Interviewer: The target is a Myb-like domain-containing protein from the newt Pleurodeles waltl, possibly just one domain of it.

Target sequence: MDVPRGAGERAPAFTQEELEKLVEGVLPLYGRLYGRPEVQVSTHQRRAHWHAIAKEVWTLGVYNRQSTHCRKRWEDRRRWARKITEALLGKSSQSGRGDRRALTPLMRRILAVAYPDMDGRLKATQQSQGGTHRPYFCLEG

Starting nanobody: EVQLVESGGGLVQAGGSLRLSCVASGIDVSTSALAWYRQPPGNERDWVATIYGSILIYADSVKGRFTVSRDNAKNTLYLQMNSLEPEDTATYYCWDEVRSIWGQGTLVTVSS

Predicted structure:
């Protein structure tokens, strides 16, 4: 029997559970997906990793996502985490409108891996705002 | 301290099988993103396979012949190598993706 690929509807939006699964699949493999000096990664190998991540997301049984759709969704979330953090670090400091939109725990995990310098700067800023977080970093000791 | 220790290498004839082990300490194999790499004599290290949770990915050159598995009780990663060919001759390394830590390696020699 044929797989019903002609259903005709656009893929539904990712659920929060799917987004969490996607991010959890990406973060430990970030170096393979986006490169690091210690290892070489071919385009073919990178595609294989995205297919495996898409299969992992599908284990939730919500929707069988294409690997390219998972990659695009991840990249959108990464970009969004960066944008929120840039606003918090003072790109809109003049207004005080404070993009006080909370970085979700998921976005903070993304930031820590994909933008560690921004993550460090953000944590230093949060320390100065009355200690809702402990200091990220205690080099002076 | 995180350590990865490979063992199980040796000399084997073409067509044979070997099982490599990577005993981990300082990390939990069940939750870590781990990989096998190999370095043929005089060449760069090549990726062999990656395991993380239920994500399991093999290089095309070993797919169908090699199998990665874990024993969480022994905190050990395995590489079962079947249908070995002379081009599988290499030093095999265990690798922690997140911490960028290599094991010491175990030599596999496949004779024709």
């Amino acid at each position: 029997m044929d797989v019903p690929r002609g259903a005709g509807e656009r893929a539904p939006a990712f659920t929060q559970e799917e987004l969490e699964k996607l991010v959890e699949g990406v973060l430990p493999l970030y170096g393979r997906l986006y490169g690091r000096p210690e290892v070489q990664v071919s385009t073919h190998q990178r595609r294989a990793h995205w297919h495996a991540i898409a299969k992992e997301v599908w284990t939730l049984g919500v929707y069988n996502r294409q690997s390219t759709h998972c990659r695009k969704r991840w990249e959108d979330r990464r970009r969004w985490a960066r944008k929120i953090t840039e606003a918090l670090l003072g790109k809109s400091s003049q207004s005080g409108r404070g993009d006080r939109r909370a970085l979700t725990p998921l976005m903070r995990r993304i930031l820590a891996v994909a933008y560690p310098d921004m993550d460090g700067r953000l944590k230093a800023t949060q320390q100065s705002q009355g200690g809702t977080h402990r200091p990220y970093f205690c080099l002076e000791g | 301290e995180v350590q990865l220790v490979e063992s199980g290498g040796g000399l084997v004839q073409a067509g044979g099988s070997l099982r490599l082990s990577c005993v981990a300490s300082g990390i939990d194999v069940s939750t870590s993103a781990l990989a096998w790499y190999r370095q043929p004599p005089g060449n760069e290290r090549d990726w062999v396979a990656t395991i993380y949770g239920s994500i399991l990915i093999y290089a095309d050159s070993v797919k169908g012949r090699f199998t990665v598995s874990r024993d969480n009780a022994k905190n050990t990663l395995y590489l079962q190598m079947n249908s070995l060919e002379p081009e599988d001759t290499a030093t095999y390394y265990c690798w922690d993706e997140v911490r960028s830590i290599w094991g010491q390696g175990t030599l596999v020699t496949v004779s024709s």

Both are numbered sequentially, without an antibody numbering scheme. Where is the site?

Designer: It spans target helices carrying E24, R32, H49, A52 and E56, and loops carrying P28, L29 and R36. The nanobody meets it with its three CDR loops and some framework. Every structure and binding outcome here is computed, not measured.

Interviewer: Is E97Q, in the binder's CDR3, likely to harm binding?

Designer: Yes, likely harmful. E97 rests against target R32, and its backbone hydrogen-bonds to target R36. The variant has no reliable pose. Glutamine keeps the shape but drops the negative charge, which probably suits those arginines.

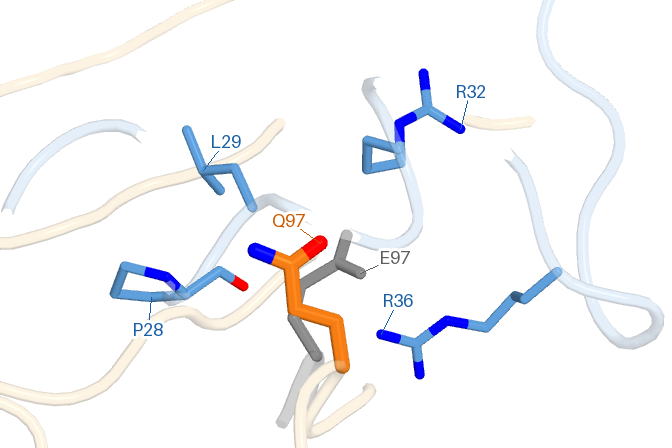
E97Q on the earlier design's pose near target R32 and R36, with the old side chain gray, the new one orange and target residues blue. These views use one predicted model apiece and draw its polar contacts as dashes; a bond that most other predictions lack is treated as absent in the text.

Interviewer: How would you categorise S54H+I57M, in CDR2?

Designer: Strongly affinity-reducing, by prediction. Binder S54 hydrogen-bonds to target E56, and I57 lies against target H49 and A52. With both replaced, the model cannot place the binder confidently, and I can't separate the two effects.

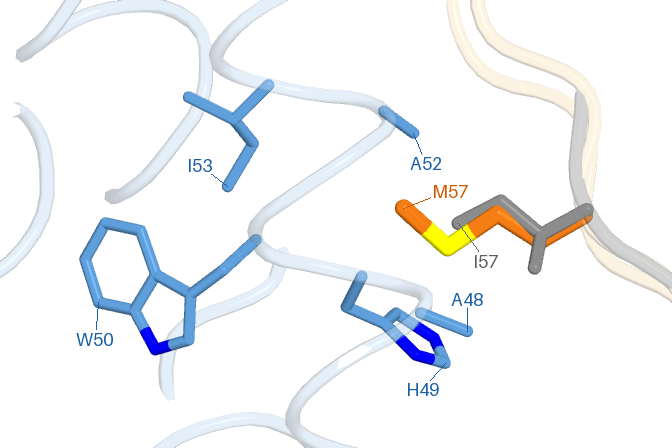
I57M on the earlier design's pose, by target A48, H49 and A52.

Interviewer: What does I57S do to complex formation?

Designer: It is predicted to be strongly disfavoured. No dependable pose emerges. Serine is small and polar, so it probably cannot replace isoleucine's nonpolar contact with target H49 and A52.

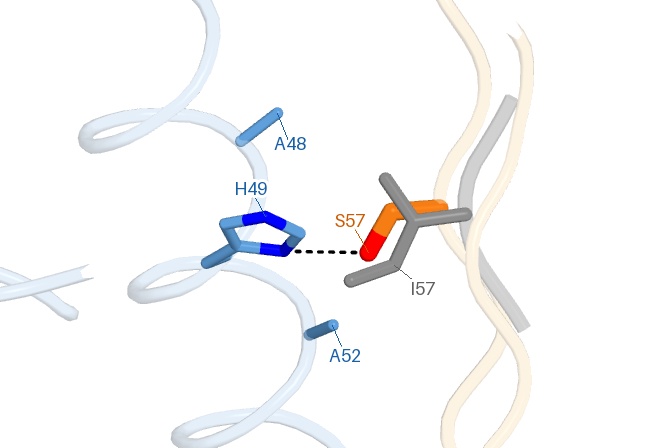
I57S beside target A48, H49 and A52.

Interviewer: True or false: with Y52H+G53K in CDR2, the nanobody binds less well than the best design so far, still the starting one.

Designer: False; it is predicted to bind better, and both mutations carry forward. Histidine keeps tyrosine's hydrogen bond to the target's E24 backbone and its contact with P28. Glycine had no stable contact, whereas lysine forms a salt bridge with E24. Binder S54 adds a backbone hydrogen bond to target E56, and I55 reaches target G25, although the binder loses its hydrogen bonds to R36 and its contact with V39. The charge pair may help, but neither mutation is tested alone.

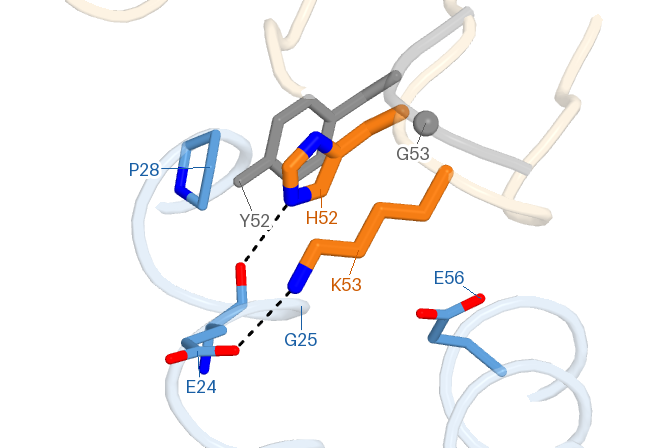
Y52H+G53K with target E24, G25, P28 and E56.

Interviewer: Tag V98T, in CDR3: better, worse or tie?

Designer: Worse, as modelled. Valine sits against target P28, while threonine holds no lasting contact. The pose shifts: binder Y37 gains contacts with target V39, but CDR2 loses hydrogen bonds to the target's E24 and E56. Swapping a methyl for a hydroxyl plausibly suits the nonpolar proline ring poorly.

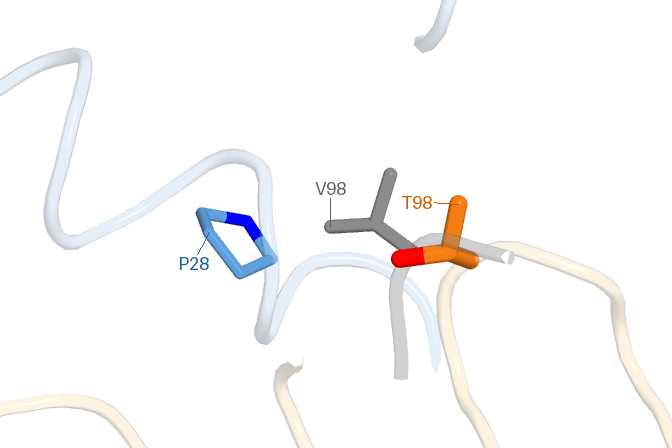
V98T next to target P28.

Interviewer: What is the expected outcome of L56I, in CDR2?

Designer: Probably diminished binding. Binder L56 only grazes target A52, and isoleucine makes no consistent contact. So small a difference hardly explains the result.

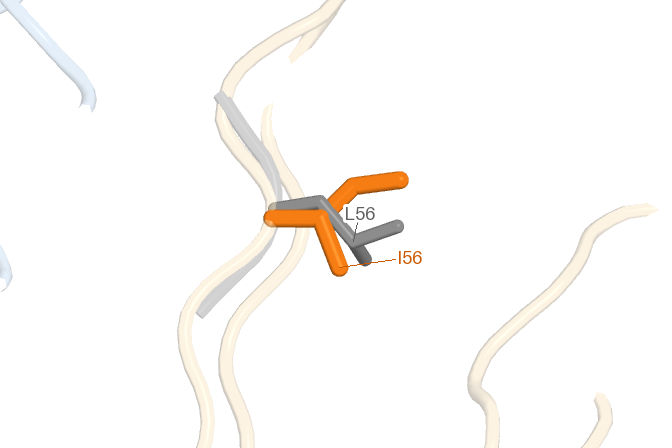
L56I, with no target residue close enough to draw.

Interviewer: Is S54T+L56A likely to be harmful?

Designer: Yes, likely harmful. Binder S54 hydrogen-bonds to target E56 through both side chain and backbone, and the variant's placement is uncertain. Threonine's extra methyl might disturb that geometry, or losing leucine might alter the loop. Either could be responsible.

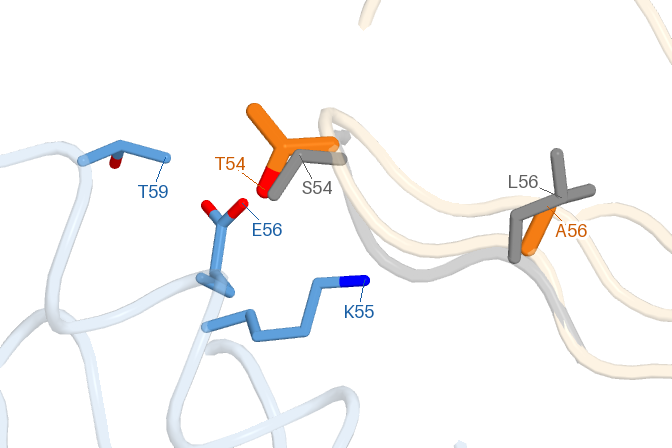
S54T+L56A on the earlier design's pose, near target K55, E56 and T59.

Interviewer: Which category fits L56I+S100G?

Designer: Affinity-reducing, in the prediction, with no trustworthy pose. Binder L56 only brushes target A52, and S100, in CDR3, has no steady partner in the best design so far. L56I already fares worse alone, so glycine's own effect is unclear.

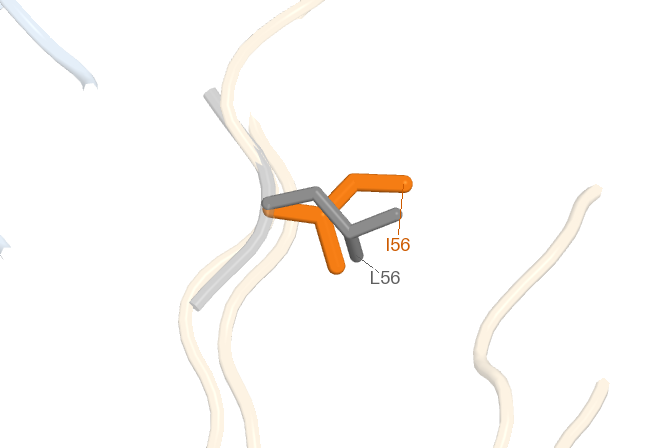
L56I on the earlier design's pose, with no target residue near enough to show.

Interviewer: What do you predict for complex formation with I57T?

Designer: It is predicted to be disfavoured. Isoleucine touches target H49 and A52; threonine keeps only A52, though binder Y37 regains target V39. Threonine is branched like isoleucine, but its hydroxyl may be a poor match for this patch.

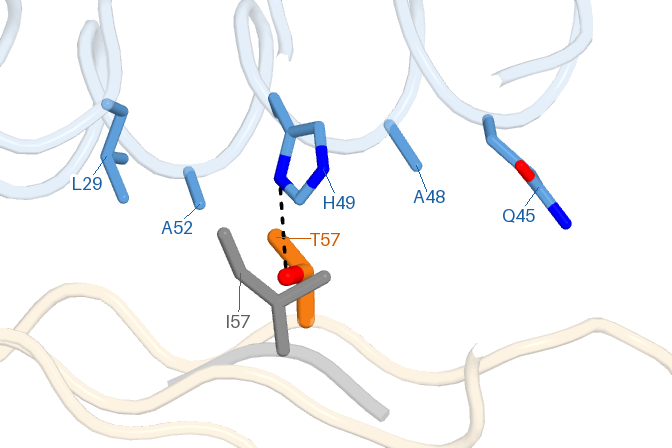
I57T among target Q45, A48, H49 and A52.

Interviewer: True or false: with L56V, the nanobody binds less well than the best design so far.

Designer: True, it is predicted to bind less well, and its pose is unresolved. Leucine's marginal contact with target A52 explains little. Valine and isoleucine both branch close to the backbone, which might strain CDR2, but that is conjecture.

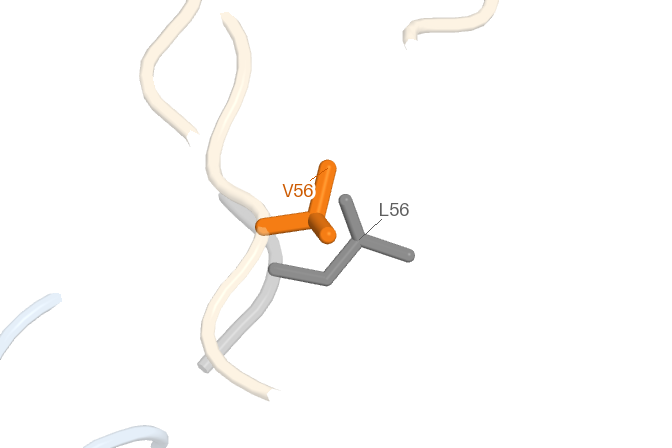
L56V, with no target residue within drawing range.

Interviewer: Better, worse or tie for I57W+V98I?

Designer: Far worse, by prediction. Both mutations enlarge binder side chains that already meet the target, I57 at H49 and A52, and V98 at P28. No convincing pose results. Tryptophan may be too bulky against the helix, though V98I could contribute.

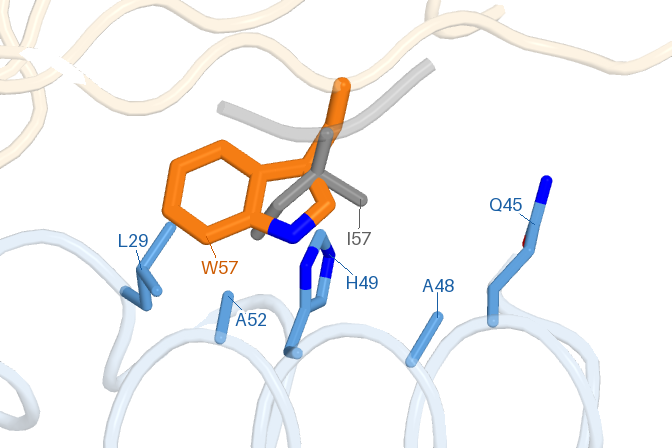
I57W near target Q45, A48, H49 and A52.

Interviewer: What binding outcome do you expect from I57V?

Designer: Probably much improved binding, so it joins Y52H+G53K in the best design so far. Valine keeps target H49 and trades A52 for A48. Binder T50 now touches and hydrogen-bonds to H49, and binder H52 reaches target G25. Being one carbon shorter may let CDR2 settle closer. Since similarly sized threonine does poorly, nonpolar character seems to matter as well as size.

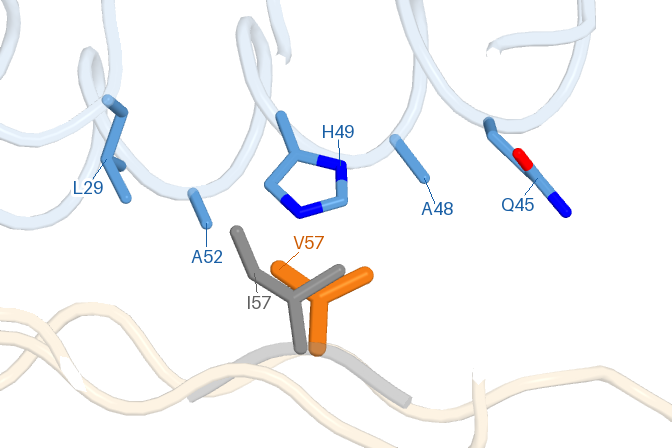
I57V among target Q45, A48, H49 and A52.

Interviewer: Is V98L likely to hurt binding?

Designer: Yes, likely harmful. Leucine gives up target P28, instead touching target V113 and making a backbone hydrogen bond to R36, while binder A33 gains target L29. Threonine also loses P28, which suggests that valine's fit against that ring is worth more than these new contacts.

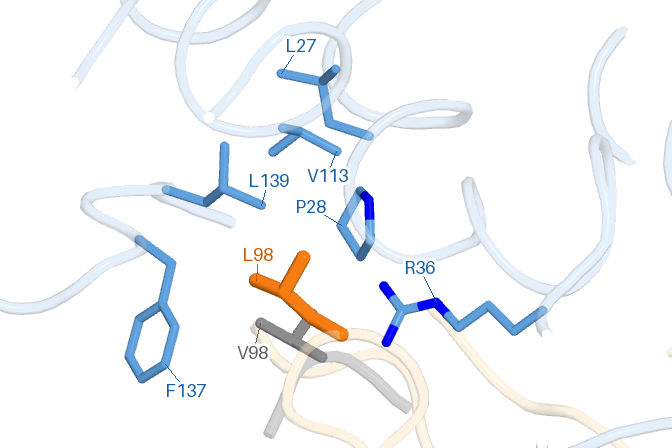
V98L with target P28, R36 and V113.

Interviewer: How do you categorise T50E+S54D, in CDR2?

Designer: Predicted to be strongly affinity-reducing. Binder T50 hydrogen-bonds to target R32 and H49, and S54 to target E56. The variant has no credible pose. Aspartate could be repelled by E56, and glutamate may be too long for threonine's space despite the nearby arginine. Neither is isolated.

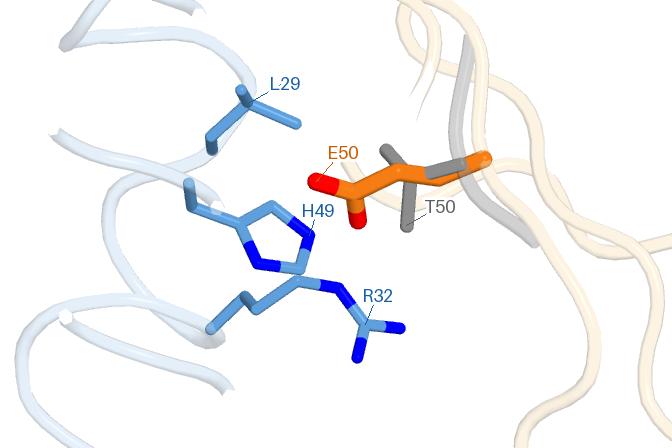
T50E on the earlier design's pose, with target L29, R32 and H49.

Interviewer: And your prediction for complex formation with S100A?

Designer: It is predicted to be favoured, and the mutation is kept. In the best design so far, serine again hydrogen-bonds to target R36. Alanine gives that up and nestles against target E38. Binder W95 also gains E38 and W102 gains target V39, while CDR2 loses contacts with target G25 and A52. Removing the hydroxyl may let CDR3 and its neighbouring framework lie closer along this target loop.

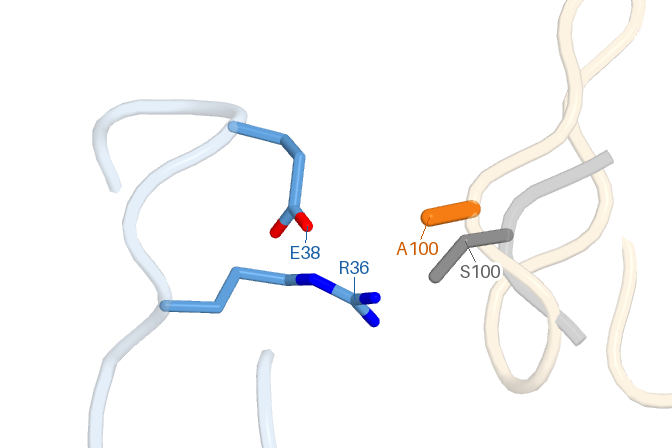
S100A beside target R36 and E38.

Interviewer: Which design is best overall?

Designer: The one carrying Y52H+G53K+I57V+S100A. It is predicted to bind far better than the start, with a confidently modelled interface.

Final sequence: EVQLVESGGGLVQAGGSLRLSCVASGIDVSTSALAWYRQPPGNERDWVATIHKSILVYADSVKGRFTVSRDNAKNTLYLQMNSLEPEDTATYYCWDEVRAIWGQGTLVTVSS

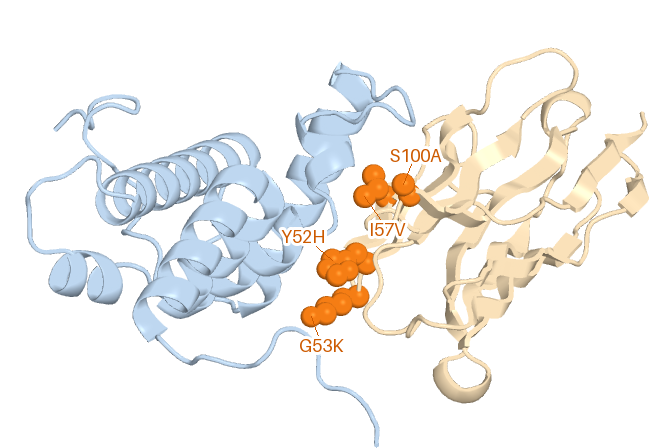
The whole final complex, target pale blue and binder pale orange, with side chains that differ from the start as orange spheres.

Interviewer: What does this target want from a binder?

Designer: In CDR2, the predictions favour compact, nonpolar V57 against target A48 and H49, and I55 against target L29 and I53. Small hydroxyl side chains supply hydrogen bonds, T50 to target H49 and S54 to target E56. Binder H52 bonds to the target's E24 backbone. It is favoured together with K53, although the lysine's salt bridge is absent from the final model.

In CDR3, they favour acidic E97, which ends up salt-bridged to target R36, valine at 98 against target P28, and alanine at 100 beside W95 at target E38. The framework contributes too, untested by mutation: Y37 and W47 meet target R32, D60 bonds to target H44, and W102 covers target V39.

The predictions argue against polar side chains at binder position 57, neutralising E97, putting threonine or leucine at 98, and replacing L56 with isoleucine or valine. Larger residues at 57 and changes at 50 or 54 also look risky, though that evidence comes only from paired mutations.